# Nanobody design against an actinomycete RICIN domain-containing protein

Target, a RICIN domain-containing protein from Actinomycetes: MRLFVTTAALLLAGTGLLADAAGASAATSSRGPEAHSAAQSFNQIRNAAFSQCIDAPGGALNVQLRLAPCSRSTGTRLWTFVPTGAANTFFVVNRASGFCMEVNNGTSTPGETVDEFTCNGSAAEQWVAEGLTLRHAGTNQCLDTVGGRGSNLMQFTCGQAVPAGAQSWIIE

Starting nanobody, numbered sequentially: QVQLVESGGALVQPGGSLRLSCAASGFTVSDYAMRWYRQAPGKEREWVAGMPSFFDLTSYEDSVKGRFTISRDDARNTVYLQMNSLKPEDTAVYYCNVHTRDNYWGQGTQVTVSS

The predicted pose of the binder on its target:
Amino acid sequence: MRLFVTTAALLLAGTGLLADAAGASAATSSRGPEAHSAAQSFNQIRNAAFSQCIDAPGGALNVQLRLAPCSRSTGTRLWTFVPTGAANTFFVVNRASGFCMEVNNGTSTPGETVDEFTCNGSAAEQWVAEGLTLRHAGTNQCLDTVGGRGSNLMQFTCGQAVPAGAQSWIIE
Amino acid sequence: QVQLVESGGALVQPGGSLRLSCAASGFTVSDYAMRWYRQAPGKEREWVAGMPSFFDLTSYEDSVKGRFTISRDDARNTVYLQMNSLKPEDTAVYYCNVHTRDNYWGQGTQVTVSS
Repeated sequence: MRLFVTTAALLLAGTGLLADAAGASAATSSRGPEAHSAAQSFNQIRNAAFSQCIDAPGGALNVQLRLAPCSRSTGTRLWTFVPTGAANTFFVVNRASGFCMEVNNGTSTPGETVDEFTCNGSAAEQWVAEGLTLRHAGTNQCLDTVGGRGSNLMQFTCGQAVPAGAQSWIIE
Repeated sequence: QVQLVESGGALVQPGGSLRLSCAASGFTVSDYAMRWYRQAPGKEREWVAGMPSFFDLTSYEDSVKGRFTISRDDARNTVYLQMNSLKPEDTAVYYCNVHTRDNYWGQGTQVTVSS
């Protein structure tokens, strides 16, 4: 499991040496031949600039994603990263809804909506994790916010976060 | 037109097992995220387990991990919840759920875990 796309990588470095030993498979959740129990780690995705977490309001199909107060008891604010097989590239799946984070790909214009949709494996649902950024594989733009706390998410030109940290996401 | 019908709820002793079924009509279960919820008396409905479309992936609320298993039978268009090592706190009405164009719920099936 490639989970060190986050600042939490520093927290894992000191004690992770025994992670491969036993059934405590926290670091890598590869499916193996008979991976019938697909217990996944679900994490909040926190915006560094605003200290709020990505929410899919109501877990609804096509709902626009937004920042909301972080809550590990709120399943619409918890996500798991599923490898696509390409380097650092993931589907981002909502715990409660089972939908995938996507850019509505009618346009590659900066500011286009980020929502959740039925998981289908398309490039619209694939995200490249690079440092603290999540770059959309189909449009090469980064996950960003429209404004401050409580605001909707959008894709925007990578490296043009306003304020600093608006395109920085901490998976925890 | 979309319908979900749960069955298999029963009274069972702690440590026992049950399998719940959710028979679906009006859509194909493999095309959508399928979910189980439960509601204990006096509490809000809470998510229990889910199975997104496309992936061979299942997800579980922390208190049921390792004890409950969601699965589906595409030939019967049916989703299951296998519940092992049942505890009194698992007592609830269990609901099957899907969001297609609209959000649909079954009628629920009662599970009671009591000695």

All structures, and all verdicts on binding, came from computation rather than measurement.

## Round 1

F54L and F55Y changed neighbouring CDR2 residues. Phe54 had rested on target Phe91 and Cys119 through Gly121, and Phe55 on target Val82, Phe91, Val93, Cys100 and Cys119. The prediction was a regression from the starting design. No reliable pose emerged; a smaller side chain and an added hydroxyl may have suited this largely nonpolar patch poorly.

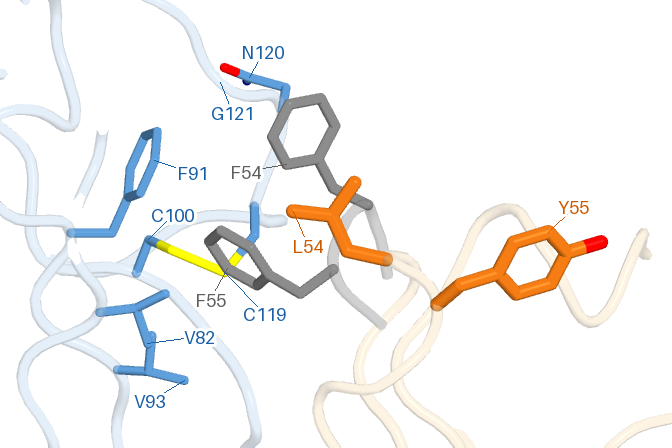
F54L and F55Y overlaid on the earlier pose near target Phe91 and Cys119, with old side chains gray, new ones orange and target residues blue. In every panel, a dashed line is a polar contact in that particular model; only those that persist from model to model count as bonds in the text.

## Round 2

F54R and F55P replaced the same two rings. Together they weakened predicted binding. The pose was uncertain, but charge and a constrained backbone were plausibly poor substitutes for aromatic packing.

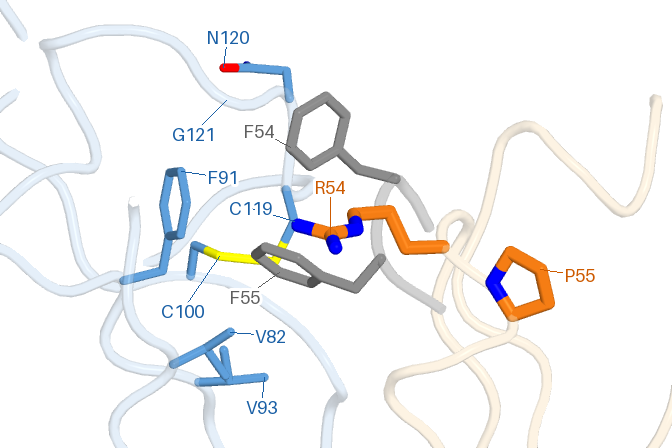
F54R and F55P on the earlier pose, near target Val82, Phe91 and Cys119.

## Round 3

D31R changed a CDR1 residue that grazed target Thr118, and L57F a CDR2 residue lying against target Gln40. Predicted affinity improved, making this variant the incumbent.

Arg31 still only grazed Thr118. Phe57 kept Gln40 and added target Thr80, Val82 and Val93, while binder Pro52 lost Val93. The ring's wider reach probably helped, although neither change was tested alone.

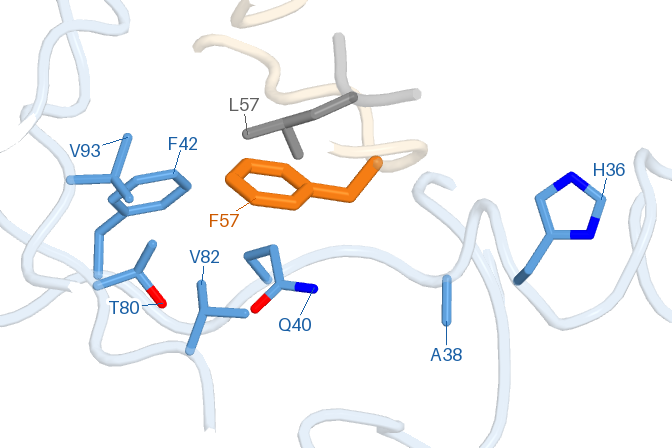
L57F with target Gln40, Thr80, Val82 and Val93.

## Round 4

P52T and F54W altered CDR2, where Pro52 touched target Gly98 and Phe54 covered target Phe91 and Cys119 through Gly121. Per the model, the pair probably lowered affinity sharply. The binder could not be placed reliably. Tryptophan may have been too bulky, or threonine may have loosened the loop.

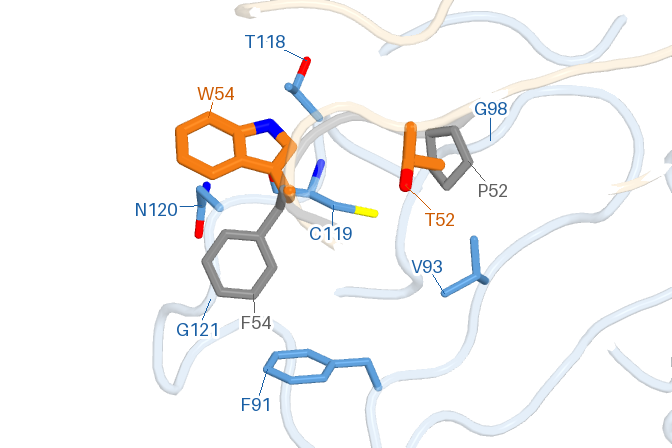
P52T and F54W on the earlier pose, near target Gly98 and Cys119.

## Round 5

R35M removed a CDR1 arginine that packed on target Ser97 and hydrogen-bonded to its backbone. F55A removed the ring contacting target Val82, Phe91, Val93, Cys100 and Cys119. Modelled binding was much weaker than the incumbent's. No trustworthy pose remained, and alanine presumably left much of that hydrophobic patch uncovered.

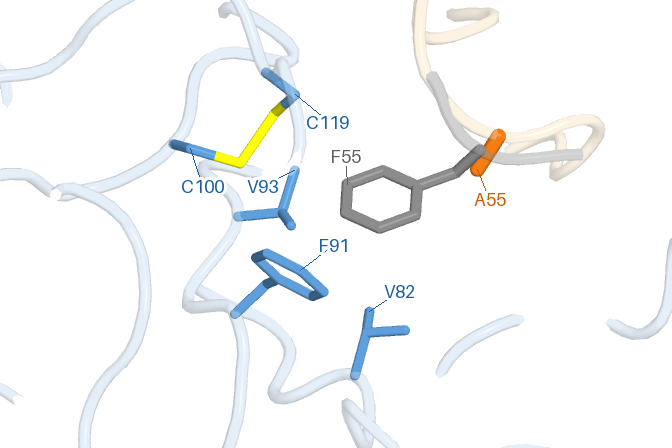
F55A on the earlier pose, facing target Val82, Phe91, Val93 and Cys100.

## Round 6

R31H changed the residue skimming target Thr118, and F54N the ring over target Phe91 and Cys119 through Gly121. The model expected binding to fall steeply. The placement was doubtful; losing the ring seemed a likelier cause than altering a marginal contact.

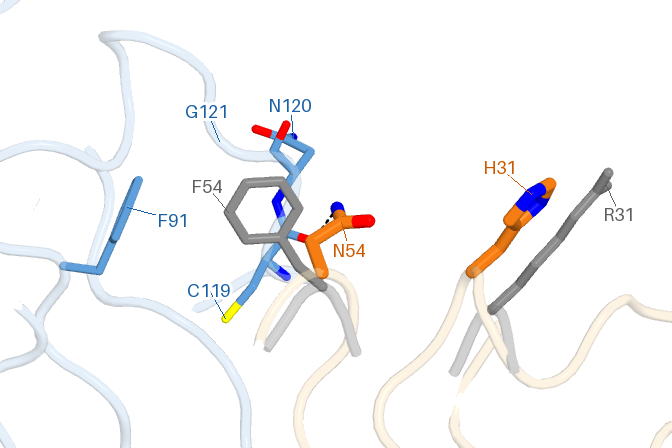
F54N and R31H, with target Phe91, Cys119 and Asn120.

## Round 7

T58L in CDR2 and T100L in CDR3 replaced peripheral threonines. Thr58 had brushed target Ser37, Ala38 and Gln40, and Thr100 target Leu61. The prediction was a large regression from the incumbent, with no dependable pose. Such light contacts did not explain it.

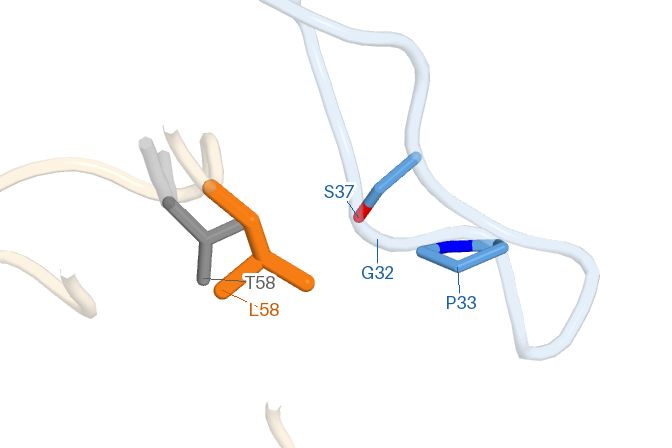
T58L with target Gly32, Pro33 and Ser37.

## Round 8

F57L restored the original leucine where Phe57 met target Gln40, Thr80, Val82 and Val93. H99Y replaced a CDR3 histidine that packed on target Ala60, Leu61 and Phe99 and hydrogen-bonded to the Leu61 backbone. These changes greatly weakened predicted binding and left the pose unresolved. Leu57 had been tolerated in the starting design, so suspicion fell on the larger Tyr99.

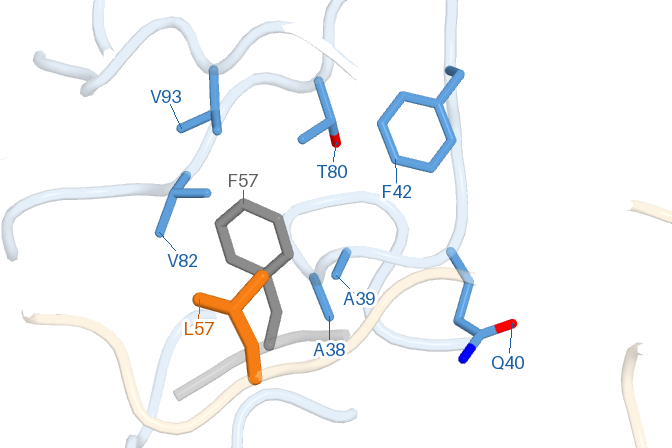
F57L with target Gln40, Thr80, Val82 and Val93.

## Round 9

F57M came with H99Y, again changing the ring on target Val82 and Val93 and the histidine beside target Leu61. Predicted affinity worsened greatly, and no convincing pose appeared. Methionine may have covered less surface than the ring, but the recurring tyrosine confounded that reading.

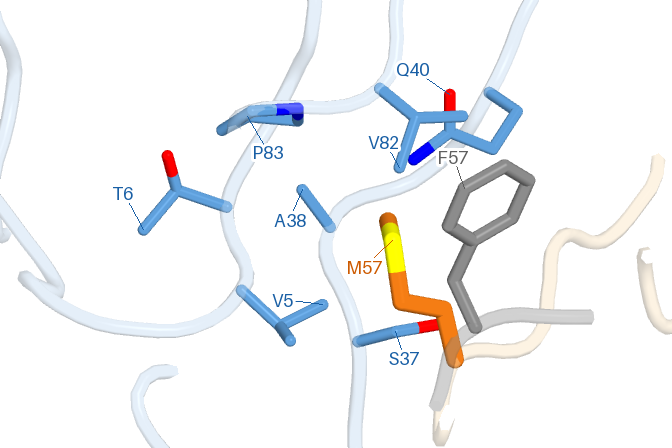
F57M with target Gln40, Val82 and Pro83.

## Round 10

D56L changed a CDR2 residue at the edge of target His36 and Ser37, while H99I replaced the histidine bonded to the target's Leu61 backbone. Per the model, affinity probably dropped.

Leu56 packed on target Glu34. Ile99 kept target Leu61 and Phe99 but lost Ala60 and the hydrogen bond, which its hydrocarbon side chain could not supply. That loss may have outweighed the new contact.

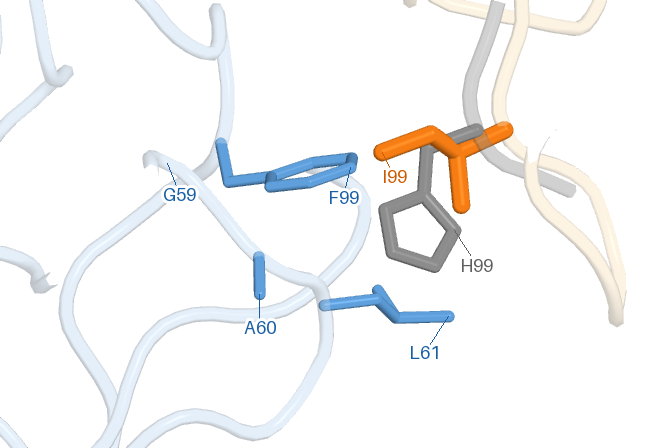
H99I with target Ala60, Leu61 and Phe99.

## Round 11

S59I changed a CDR2 serine resting on target Phe42, and H99M the histidine against target Ala60, Leu61 and Phe99. Computed binding was far weaker than the incumbent's, and the pose was unreliable. Isoleucine may have crowded Phe42, or methionine may have lacked the necessary polarity.

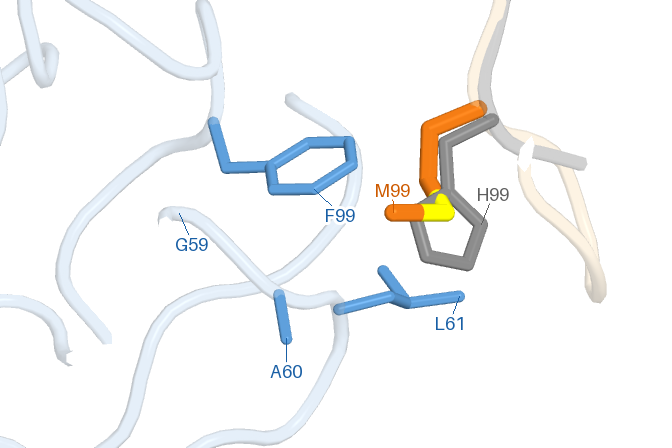
H99M with target Ala60, Leu61 and Phe99.

## Round 12

T58E put a charge where threonine had brushed target Ser37, Ala38 and Gln40, and H99Y again replaced the histidine by target Leu61. The model expected binding to fall sharply and settled on no clear pose. Tyr99 had now fared badly with three different partners, suggesting it fitted poorly.

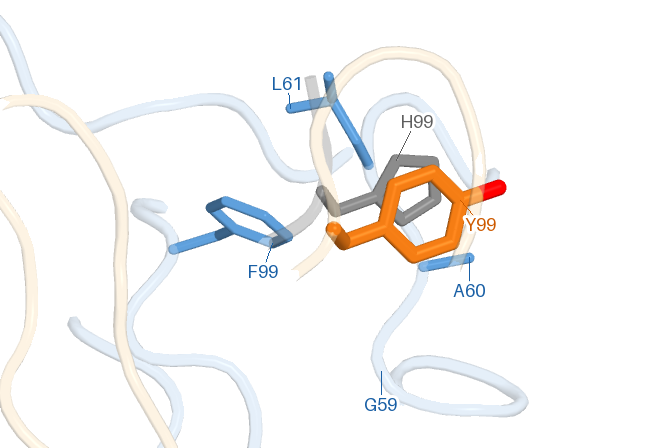
H99Y with target Gly59, Leu61 and Phe99.

## Round 13

S53W replaced a CDR2 serine hydrogen-bonded to the backbone of target Cys119, and F54Q the adjacent ring over target Phe91 and Cys119 through Gly121. The prediction was a severe regression, without a credible pose. Added bulk and lost aromatic packing could each have disrupted this turn.

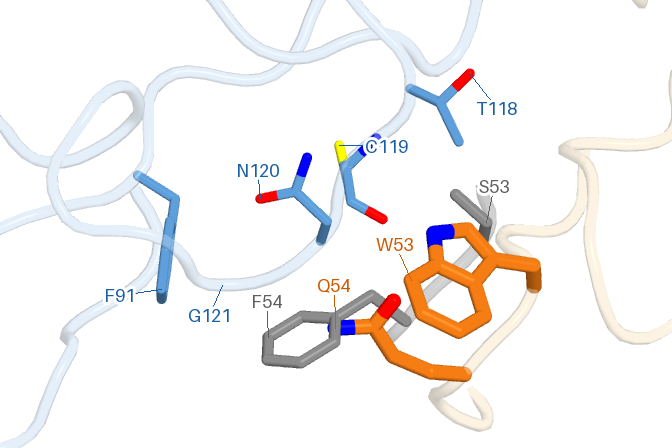
S53W and F54Q on the earlier pose, near target Phe91 and Cys119.

## Round 14

R35I replaced the arginine bonded to the target's Ser97 backbone, and P52F the proline touching target Gly98. The pair greatly strengthened predicted binding and became the incumbent.

The pose shifted. Ile35 packed on target Ala96, and Phe52 spanned target Phe42, Val93 and Gly98. In the framework, Trp47 gained a hydrogen bond to the backbone of target Arg95, and Glu61 formed a salt bridge with that arginine. Binder His99 reached target Gly59.

Binder Ala33 lost its packing on Gly98, Trp47 its packing on Ala96, and Ser53 its bond to Cys119. Broader hydrophobic coverage and the Arg95 interactions probably more than compensated, though the credit could not be divided between the changes.

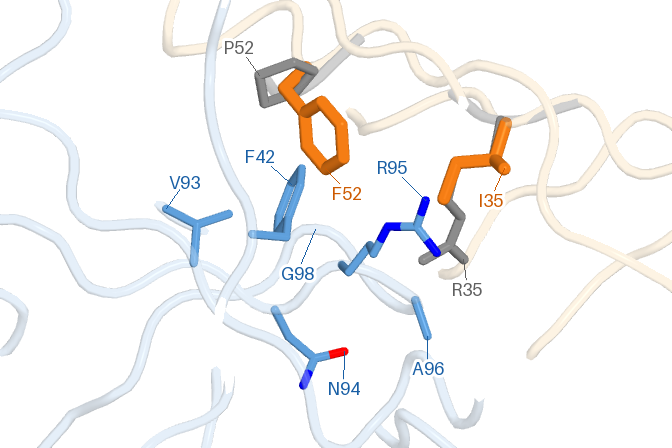
P52F and R35I, with the old binder laid onto the new pose, near target Phe42, Val93 and Ala96.

## Round 15

A33L and I35Y enlarged two CDR1 residues. Ala33 had skimmed target Ser97 and Gly98, and Ile35 had packed on target Ala96. Predicted affinity worsened greatly. No firm pose was found, perhaps because this target loop left too little room.

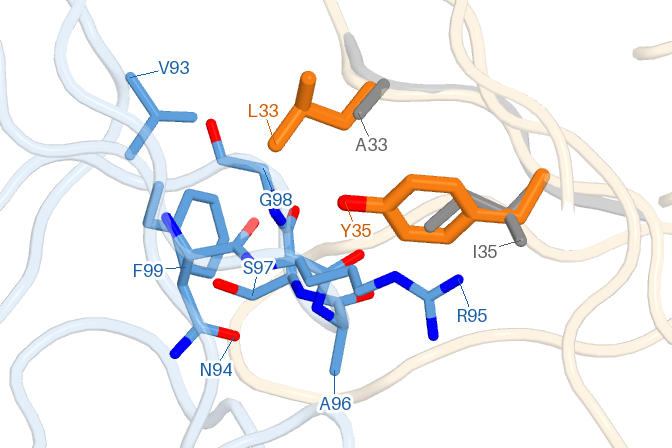
A33L and I35Y on the earlier pose, near target Ala96, Ser97 and Gly98.

## What the predictions favored

The best design came from round 14 and carried D31R, R35I, P52F and L57F. It had a confidently modelled interface and was predicted to bind far better than the start.

Final sequence: QVQLVESGGALVQPGGSLRLSCAASGFTVSRYAMIWYRQAPGKEREWVAGMFSFFDFTSYEDSVKGRFTISRDDARNTVYLQMNSLKPEDTAVYYCNVHTRDNYWGQGTQVTVSS

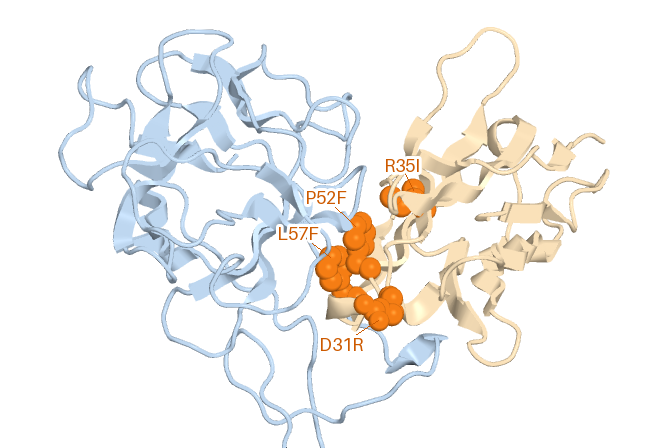
The final complex, with the target pale blue, the binder pale orange and changed side chains as orange spheres.

The predictions favored an aromatic CDR2. Phe52, Phe55 and Phe57 together covered target Phe42, Thr80, Val82, Phe91 and Val93, while Phe54 lay over target Cys119 through Gly121.

Around that core, they favored an aliphatic Ile35 against target Ala96, Trp47 and acidic Glu61 at target Arg95, and small, polar Ser59 bonded to the target's Gln40 backbone. Binder position 99 did best as histidine, which finally packed on target Gly59, Ser97 and Phe99 and hydrogen-bonded to the Ala96 backbone.

They disfavored replacing Phe54, Phe55 or His99, enlarging Ala33 and Ile35 together, and either replacement tried at Thr58. Every change was tested in a pair, so these preferences remained inferences.